Antibody variants against Mycolicibacterium smegmatis MSMEG_5790

The target is the uncharacterized protein MSMEG_5790/MSMEI_5637.

Target sequence (residues unprefixed): MPAGVDLEKETVITGRVVDGSGQAVGGAFVRLLDGSDEFTAEVVASATGDFRFFAAPGTWTVRALSSAGNGNVTVAPTGAGIHEVDVKVA

Starting Fv (heavy chain H:, light chain L:, each numbered sequentially): VH: QVQLVQSGAEVKKPGASVKVSCKASGYTFTKKAIHWVRQAPGQGLEWMGYIKPKDGEAKYNEKFKGKATMTSDTSASTAYMELSSLRSDDTAVYYCARKKKYTEQLLYWGQGTTVTVSS VL: DIVMTQSPSTLSASVGDRVTITCKASQSVKYELAWYQQKPGKAPKLLISDGYTLESGVPSRFSGSGSGTEFTLTISSLQPDDFATYFCQQNYDYPITFGQGTKLEIK

A model of the two together, with the target as the first chain:
């Protein structure tokens, strides 16, 4: 049984990748960049455009690359819990 | 406007060391890593690593571990790269560079520092 | 390390020509590919990021395409100012690596 995952202590960055019309973009390559814009993690967005990262509080950039375009958004969680942000690609 | 200004050209003998500086301006120095890239005469570009001024964290291309040491001085907004035990094949132009905001591509480059190692 | 291989190594062309430079990665780098222009005695200049995104201030005759393991840089109508060496660069995995360069010579 994995130990140490506590959502009251963990910071989660989640959201969807969407296009200019607001429709979900599945399969986008989504990266988490730290406050210095250096690589931290990568996931592939679900078919419905969903992504999730576990990250410490602080400033992060979520960057999506896809055949439908690219985009990024900054998110700065101050504490534990779920922090929701969408990334628009164009 | 982001600007990276490097120290002047150096001529060294084999076995010596050299410390190249890269003074940053036009942004908050601690917010971005400084990358180092070398180019031997007539050759391509080689990424050497980066230094994060905020906490002193460095990442090195394995090829240059033990050869290069990257540091920074936050009070002077300056990054440094020291090359030790110089050999003739260390002759190159050394660039500092910084990534484009919110991306992973190197947009801002210093003018380069030529290091020549000759007997 | 991800090896980036450019072709051709040298290209001679006339003003007005359409030229294409190819960059091949030893493994998929997805869209994590940039193109740089370098003139003699100068630092590299970023032209294209993320495989296809033209940097601000770069002439629209430059374009990038491809994904995965094969990428192209195209100059649709070569100008005298385009004499330079061109490099591709992957930022998918460390260490960051560059292609060996393509020297574009104007006839």
């Amino acid at each position: 049984m994995p130990a140490g995952v506590d959502l009251e202590k963990e910071t989660v960055i989640t959201g969807r990748v969407v296009d200019g019309s607001g429709q979900a973009v599945g399969g986008a390559f989504v990266r988490l960049l730290d406050g210095s814009d250096e690589f931290t993690a990568e996931v592939v967005a679900s078919a419905t455009g969903d992504f999730r990262f576990f990250a410490a509080p602080g400033t992060w950039t979520v960057r999506a690359l896809s055949s439908a375009g690219n985009g990024n958004v900054t998110v700065a969680p101050t504490g534990a819990g779920i922090h929701e942000v969408d990334v628009k690609v164009a | 406007q982001v600007q990276l200004v490097q120290s002047g050209a150096e001529v060294k003998k084999p076995g010596a060391s050299v410390k190249v500086s890269c003074k940053a301006s036009g942004y908050t120095f601690t917010k971005k890593a400084i990358h180092w890239v070398r180019q031997a005469p007539g050759q391509g570009l080689e990424w050497m690593g980066y230094i994060k001024p905020k906490d002193g964290e460095a990442k090195y291309n394995e090829k240059f571990k033990g050869k290069a040491t990257m540091t920074s001085d936050t009070s002077a907004s300056t990054a440094y790269m020291e090359l030790s035990s110089l050999r003739s094949d260390d002759t190159a132009v050394y660039y500092c560079a910084r990534k484009k905001k919110y991306t992973e591509q190197l947009l801002y480059w210093g003018q380069g520092t030529t290091v020549t190692v000759s007997s | 390390d991800i090896v980036m291989t450019q072709s051709p190594s040298t290209l001679s062309a006339s003003v007005g020509d359409r030229v294409t430079i190819t960059c091949k990665a030893s493994q998929s780098v997805k869209y994590e590919l940039a193109w740089y222009q370098q003139k003699p005695g100068k630092a590299p200049k970023l032209l294209i990021s993320d495989g296809y995104t033209l940097e601000s201030g770069v002439p629209s005759r430059f374009s990038g395409s491809g994904s995965g393991t094969e990428f192209t840089l195209t100059i649709s109508s070569l100008q005298p100012d385009d004499f330079a060496t061109y490099f591709c660069q992957q930022n998918y995995d460390y260490p960051i690596t560059f292609g060996q360069g393509t020297k574009l010579e104007i006839k």

All structures and binding effects here are computed rather than measured, and may be mistaken.

Step 1. H:lysine 32 to tyrosine and H:histidine 35 to glutamine make predicted affinity fall sharply. In the starting design, which remains the parent, H:Lys32 forms a salt bridge with target Asp37 and H:His35 hydrogen-bonds to Glu38. The variant cannot be placed reliably, perhaps because these neighboring acids both lose their partners.

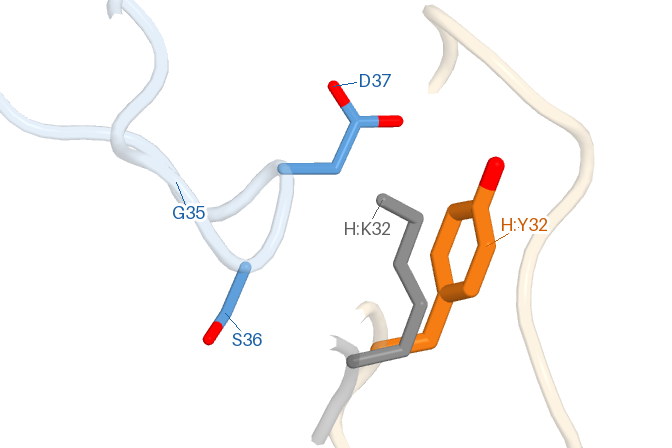
H:lysine 32 to tyrosine near Gly35, Ser36 and Asp37, with the old side chain gray, the new one orange and target residues blue. In every panel, a dashed line is a polar contact in that particular model; only those that persist from model to model count as bonds in the text.

Step 2. With H:lysine 32 to tyrosine and L:lysine 30 to aspartate, the design ranks lower. The parent's lysines pair with Asp37 and Glu42, respectively. The new binding geometry is uncertain, but tyrosine lacks the positive charge and aspartate would probably repel Glu42.

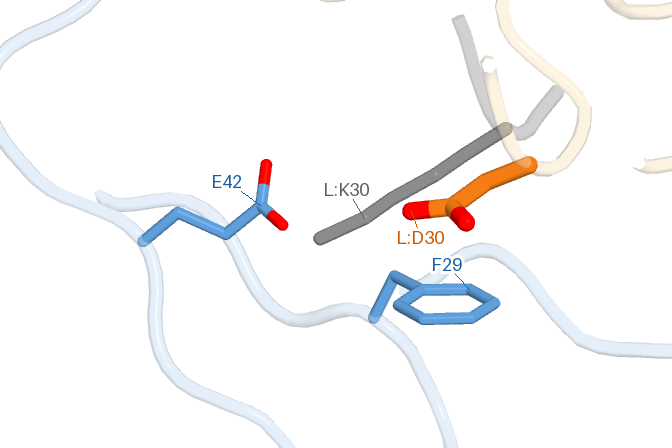
L:lysine 30 to aspartate, beside Phe29 and Glu42.

Step 3. H:tyrosine 102 to glycine and L:asparagine 91 to threonine leave predicted affinity about level, so the parent stays. These positions hydrogen-bond through their backbones, to Asp37 and Arg31 respectively, which may explain the tolerance. Glycine gives up packing against Thr61 and Asn72 but adds a backbone bond to Asn72.

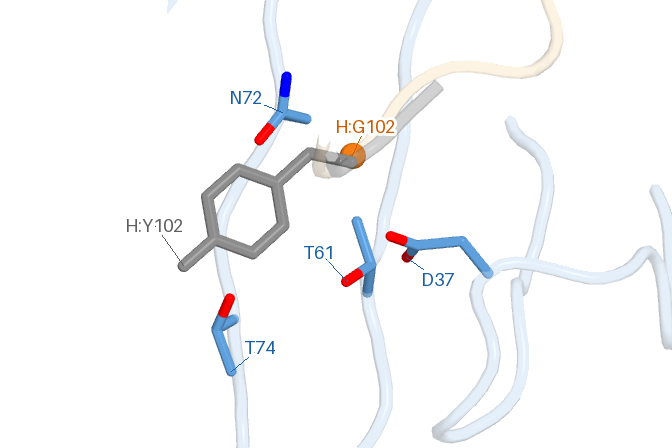
H:tyrosine 102 to glycine, with Asp37, Thr61, Asn72 and Thr74.

Step 4. After H:lysine 99 to leucine and L:lysine 30 to arginine, predicted affinity rises, and this variant becomes the parent. H:Leu99 rests against Asp37, giving up lysine's bond to that backbone and its salt bridge to Glu38. L:Arg30 keeps the Glu42 salt bridge and adds packing there. Better packing at either site may outweigh the lost polar contacts.

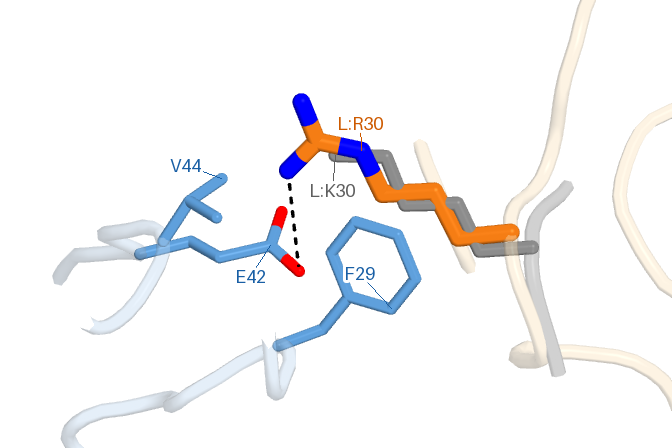
L:lysine 30 to arginine, near Phe29, Glu42 and Val44.

Step 5. H:lysine 32 to leucine with H:tyrosine 50 to phenylalanine is far inferior by the score. Leucine cannot form the salt bridge to Asp37, and phenylalanine removes the hydroxyl from a ring lying against Glu38. This acidic patch may prefer polar partners, though no dependable structure emerges to confirm it.

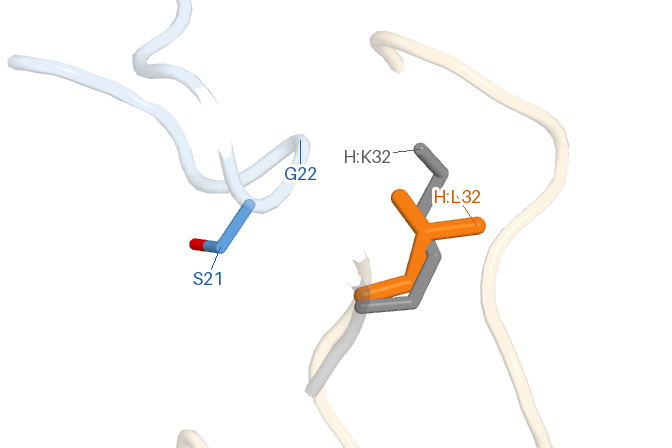
H:lysine 32 to leucine near Ser21 and Gly22, with the parent superimposed on the new pose.

Step 6. H:alanine 33 to serine, L:arginine 30 to lysine and L:glutamate 32 to asparagine give what is expected to be a stronger binder, and all carry forward. H:Ser33 adds a hydrogen bond to Glu38, while L:Lys30 still pairs with Glu42. L:Asn32 surrenders salt bridges to Arg31 and Arg63 but removes a negative charge near Glu42. The new bond, the relieved repulsion or both could be responsible.

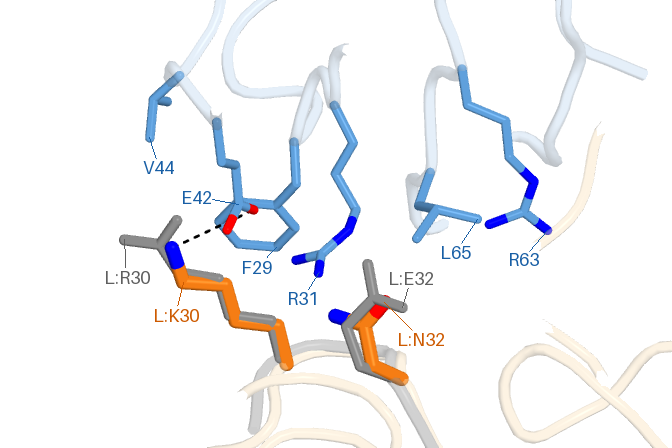
L:glutamate 32 to asparagine and L:arginine 30 to lysine, among Phe29, Arg31, Glu42 and Arg63.

Step 7. With H:tyrosine 102 to glycine and L:lysine 30 to glycine, predicted affinity decreases steeply. H:Gly102 keeps its backbone bond to Asp37, whereas L:Gly30 loses the Glu42 salt bridge and only grazes Phe29. Since H:Gly102 is tolerated in step 3, the missing lysine is the likelier cause.

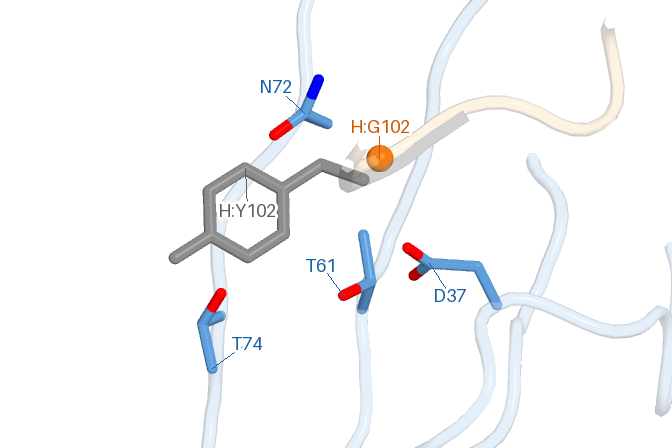
H:tyrosine 102 to glycine, facing Asp37, Thr61 and Asn72.

Step 8. A variant combining L:lysine 30 to tyrosine, L:aspartate 50 to arginine and L:tyrosine 94 to histidine ranks much lower. In the parent, these positions bond to Glu42, Arg63 and Glu38, respectively. The modelled complex is unreliable, but losing the Glu42 charge pair and setting arginine against Arg63 are plausible costs.

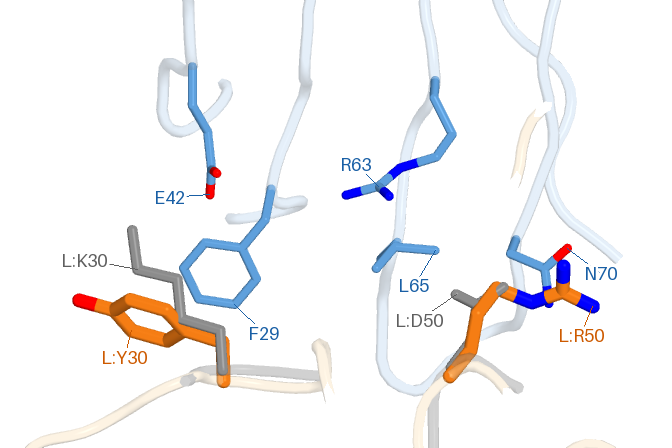
L:aspartate 50 to arginine and L:lysine 30 to tyrosine, with Phe29, Glu42, Arg63 and Asn70.

Step 9. H:serine 33 to histidine plus H:glutamate 104 to aspartate is expected to make a much weaker binder. Histidine may fit less easily than serine beside Glu38, and aspartate shortens the side chain that reaches Arg31 and Leu33. Without a trustworthy placement, the contacts cannot settle which matters.

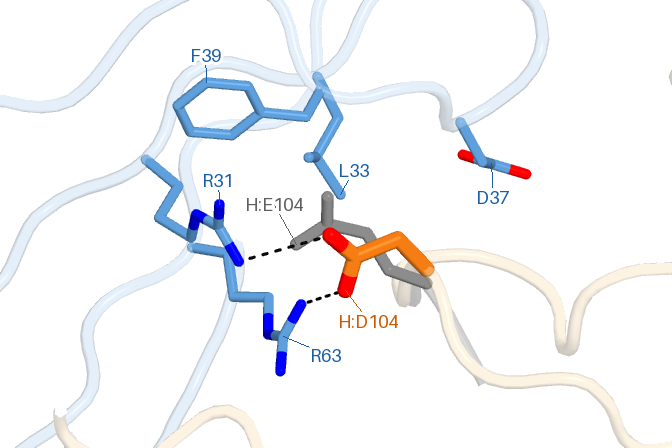
H:glutamate 104 to aspartate, near Arg31, Leu33 and Arg63.

Step 10. Following H:lysine 52 to histidine, L:tyrosine 31 to histidine and L:tyrosine 52 to arginine, predicted affinity falls a long way. The parent's H:Lys52 pairs with Asp34, L:Tyr31 covers Phe29 and Leu65, and the tyrosines bond to the loop backbone at Ser66 and Ser67. Any of these contacts may be disrupted, though the variant's position is uncertain.

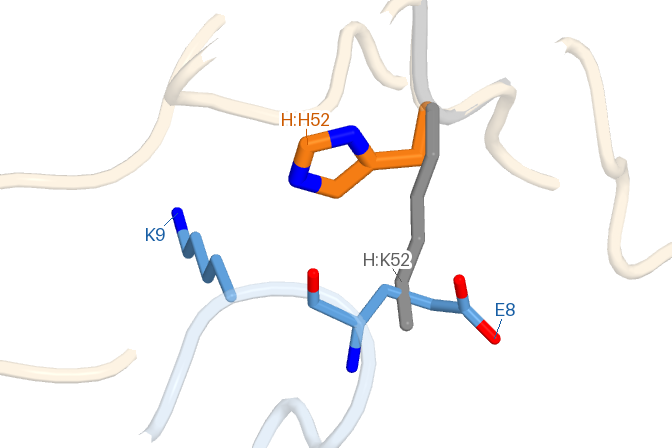
H:lysine 52 to histidine near Glu8 and Lys9, with the parent overlaid on the new pose.

Step 11. H:tyrosine 50 to glutamate with L:tyrosine 94 to histidine ranks far lower. H:Glu50 puts a negative charge beside Glu38 where a ring had packed, and L:His94 loses the hydrogen bond to that acid. Repulsion seems the larger problem, since the L:Tyr94 bond also disappears in the favorable step 4.

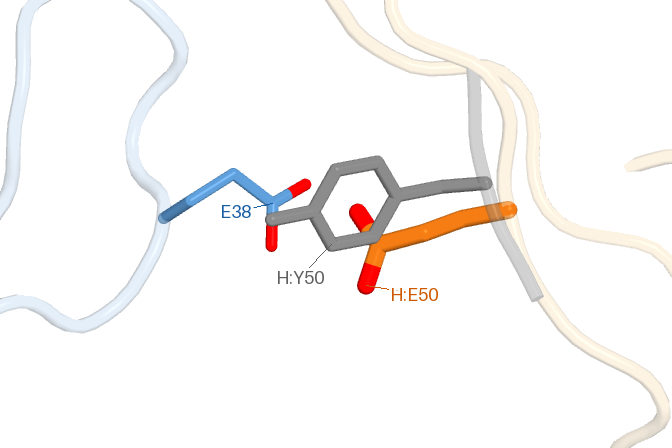
H:tyrosine 50 to glutamate, next to Glu38.

Step 12. H:histidine 35 to arginine and L:aspartate 50 to tryptophan rank about even with the parent and are not kept. H:Arg35 turns a hydrogen bond with Glu38 into a salt bridge. L:Trp50 trades the Arg63 salt bridge and Asn70 hydrogen bond for packing across Arg63, Leu65 and Asn70. Both substitutions may be neutral, or they may cancel.

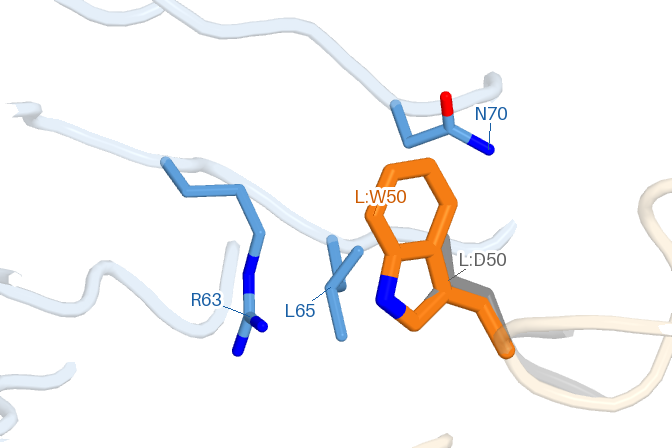
L:aspartate 50 to tryptophan, with Arg63, Leu65 and Asn70.

Step 13. With H:lysine 31 to tyrosine, H:serine 33 to histidine and L:aspartate 50 to tyrosine, predicted affinity decreases. H:Tyr31 bonds to Ser36 through its backbone, and L:Tyr50 packs where aspartate had paired with Arg63. H:His33 still bonds to Glu38, but H:His35 loses its bond there and H:Lys52 loses its Asp34 salt bridge. The added bulk may displace these neighbors.

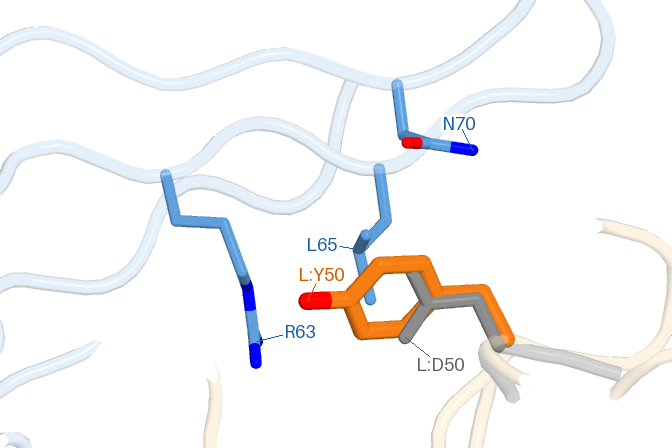
L:aspartate 50 to tyrosine, beside Arg63, Leu65 and Asn70.

Step 14. With H:glutamine 105 to tyrosine and L:isoleucine 96 to arginine, predicted affinity increases greatly, giving a new parent. H:Tyr105, like glutamine, only brushes Arg63. L:Arg96 brings a like charge near Arg31, where isoleucine had no lasting contact. Elsewhere, L:Tyr52 gains a bond to the Asn70 backbone and L:Tyr94 loses its bond to Glu38. These contacts do not explain so large a gain.

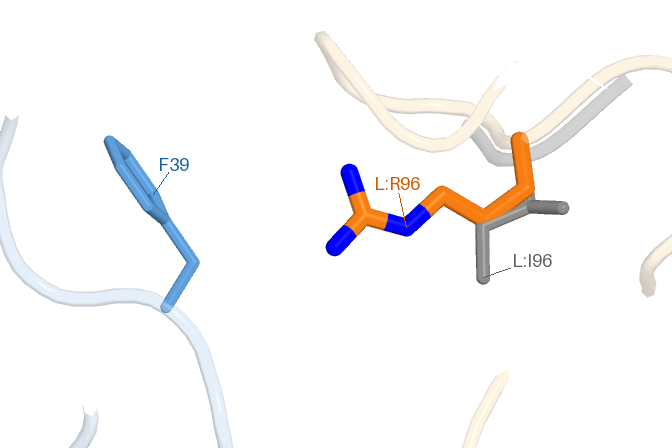
L:isoleucine 96 to arginine, shown with Phe39.

Step 15. The combination of H:tyrosine 102 to glycine, L:lysine 30 to serine and L:asparagine 32 to glutamate is greatly inferior by the score. H:Gly102 sheds its Thr61, Arg63 and Asn72 contacts, while L:Glu32 regains salt bridges to Arg31 and Arg63. L:Ser30 touches Phe29 but no longer pairs with Glu42, again suggesting that positive charge matters here.

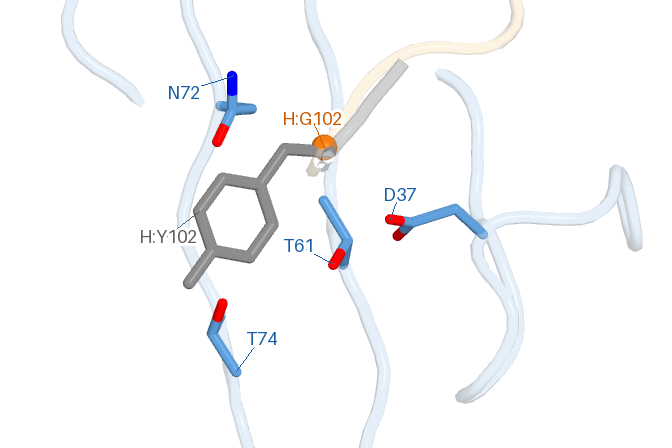
H:tyrosine 102 to glycine, near Asp37, Thr61 and Asn72.

Step 16. H:lysine 32 to histidine, H:tyrosine 102 to asparagine and H:glutamate 104 to aspartate are expected to give a weaker binder. H:Asp104 retains Arg31 and Leu33, and H:Asn102 hydrogen-bonds to Thr61 and Thr74. H:His32 scarcely reaches Asp37, making that lost salt bridge the leading suspect.

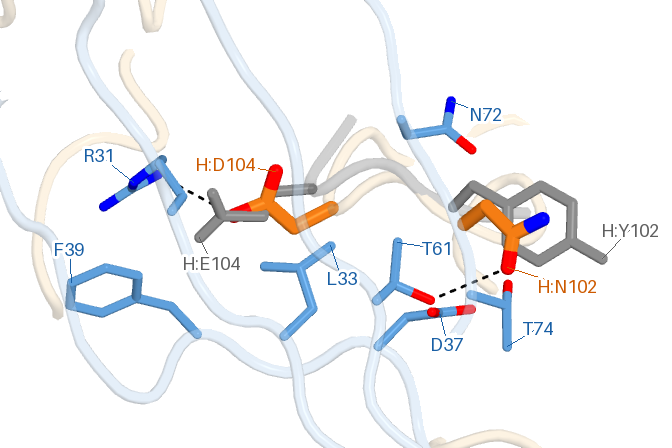
H:tyrosine 102 to asparagine and H:glutamate 104 to aspartate, among Arg31, Leu33, Asp37, Thr61 and Thr74.

Step 17. After H:tyrosine 102 to glycine and L:asparagine 32 to threonine, predicted affinity is essentially unchanged, and the parent stands. Threonine lies against Arg31 as asparagine does, and glycine preserves the backbone bond to Asp37. New links from H:Glu104 to Arg63 and from L:Tyr92 to Glu42 may offset the missing ring.

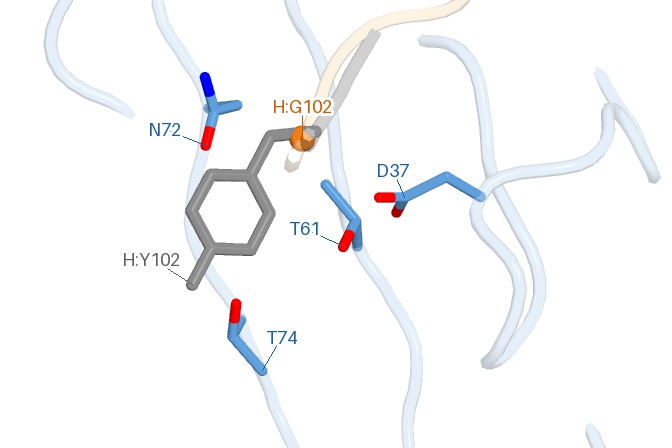
H:tyrosine 102 to glycine, alongside Asp37, Thr61, Asn72 and Thr74.

The best design overall comes from step 14 and ranks far higher than the start. It carries the new residues H:Ser33, H:Leu99, H:Tyr105, L:Asn32 and L:Arg96.

Final sequence: VH: QVQLVQSGAEVKKPGASVKVSCKASGYTFTKKSIHWVRQAPGQGLEWMGYIKPKDGEAKYNEKFKGKATMTSDTSASTAYMELSSLRSDDTAVYYCARLKKYTEYLLYWGQGTTVTVSS VL: DIVMTQSPSTLSASVGDRVTITCKASQSVKYNLAWYQQKPGKAPKLLISDGYTLESGVPSRFSGSGSGTEFTLTISSLQPDDFATYFCQQNYDYPRTFGQGTKLEIK

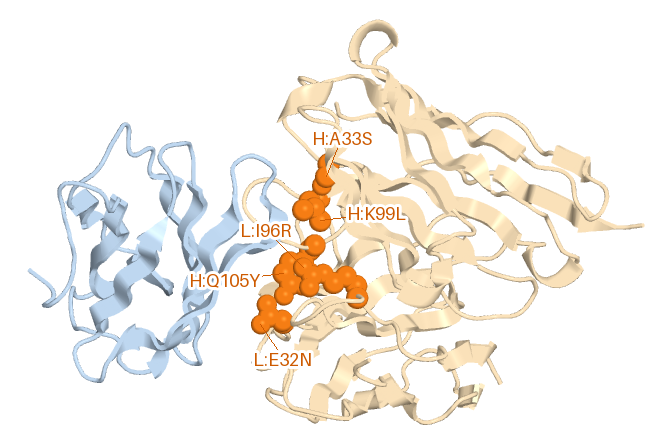
The final complex, with the target pale blue, the binder pale orange and side chains that differ from the start as orange spheres.

Against this target, the predictions favor positive charges facing its acids: lysine at H:32 for Asp37, lysine or arginine at L:30 for Glu42 and, on thinner evidence, lysine at H:52 for Asp34. Around Glu38, they favor a small hydrogen-bond donor at H:33, histidine or arginine at H:35, and tyrosine at H:50. Elsewhere, the preferred model has an acid at H:104 meeting Arg31, a neutral polar residue at L:32, and tyrosines at L:31 and L:52 along the Ser66 loop. H:Leu99, H:Tyr105 and L:Arg96 accompany predicted gains, although none is tested alone.

H:102 appears permissive, probably because its backbone holds Asp37, and L:50 can apparently meet Arg63 with either aspartate or tryptophan. The predictions disfavor designs that remove the positive charge at H:32 or L:30, put a bulky residue at H:33, or place an acid beside Glu38 or Glu42.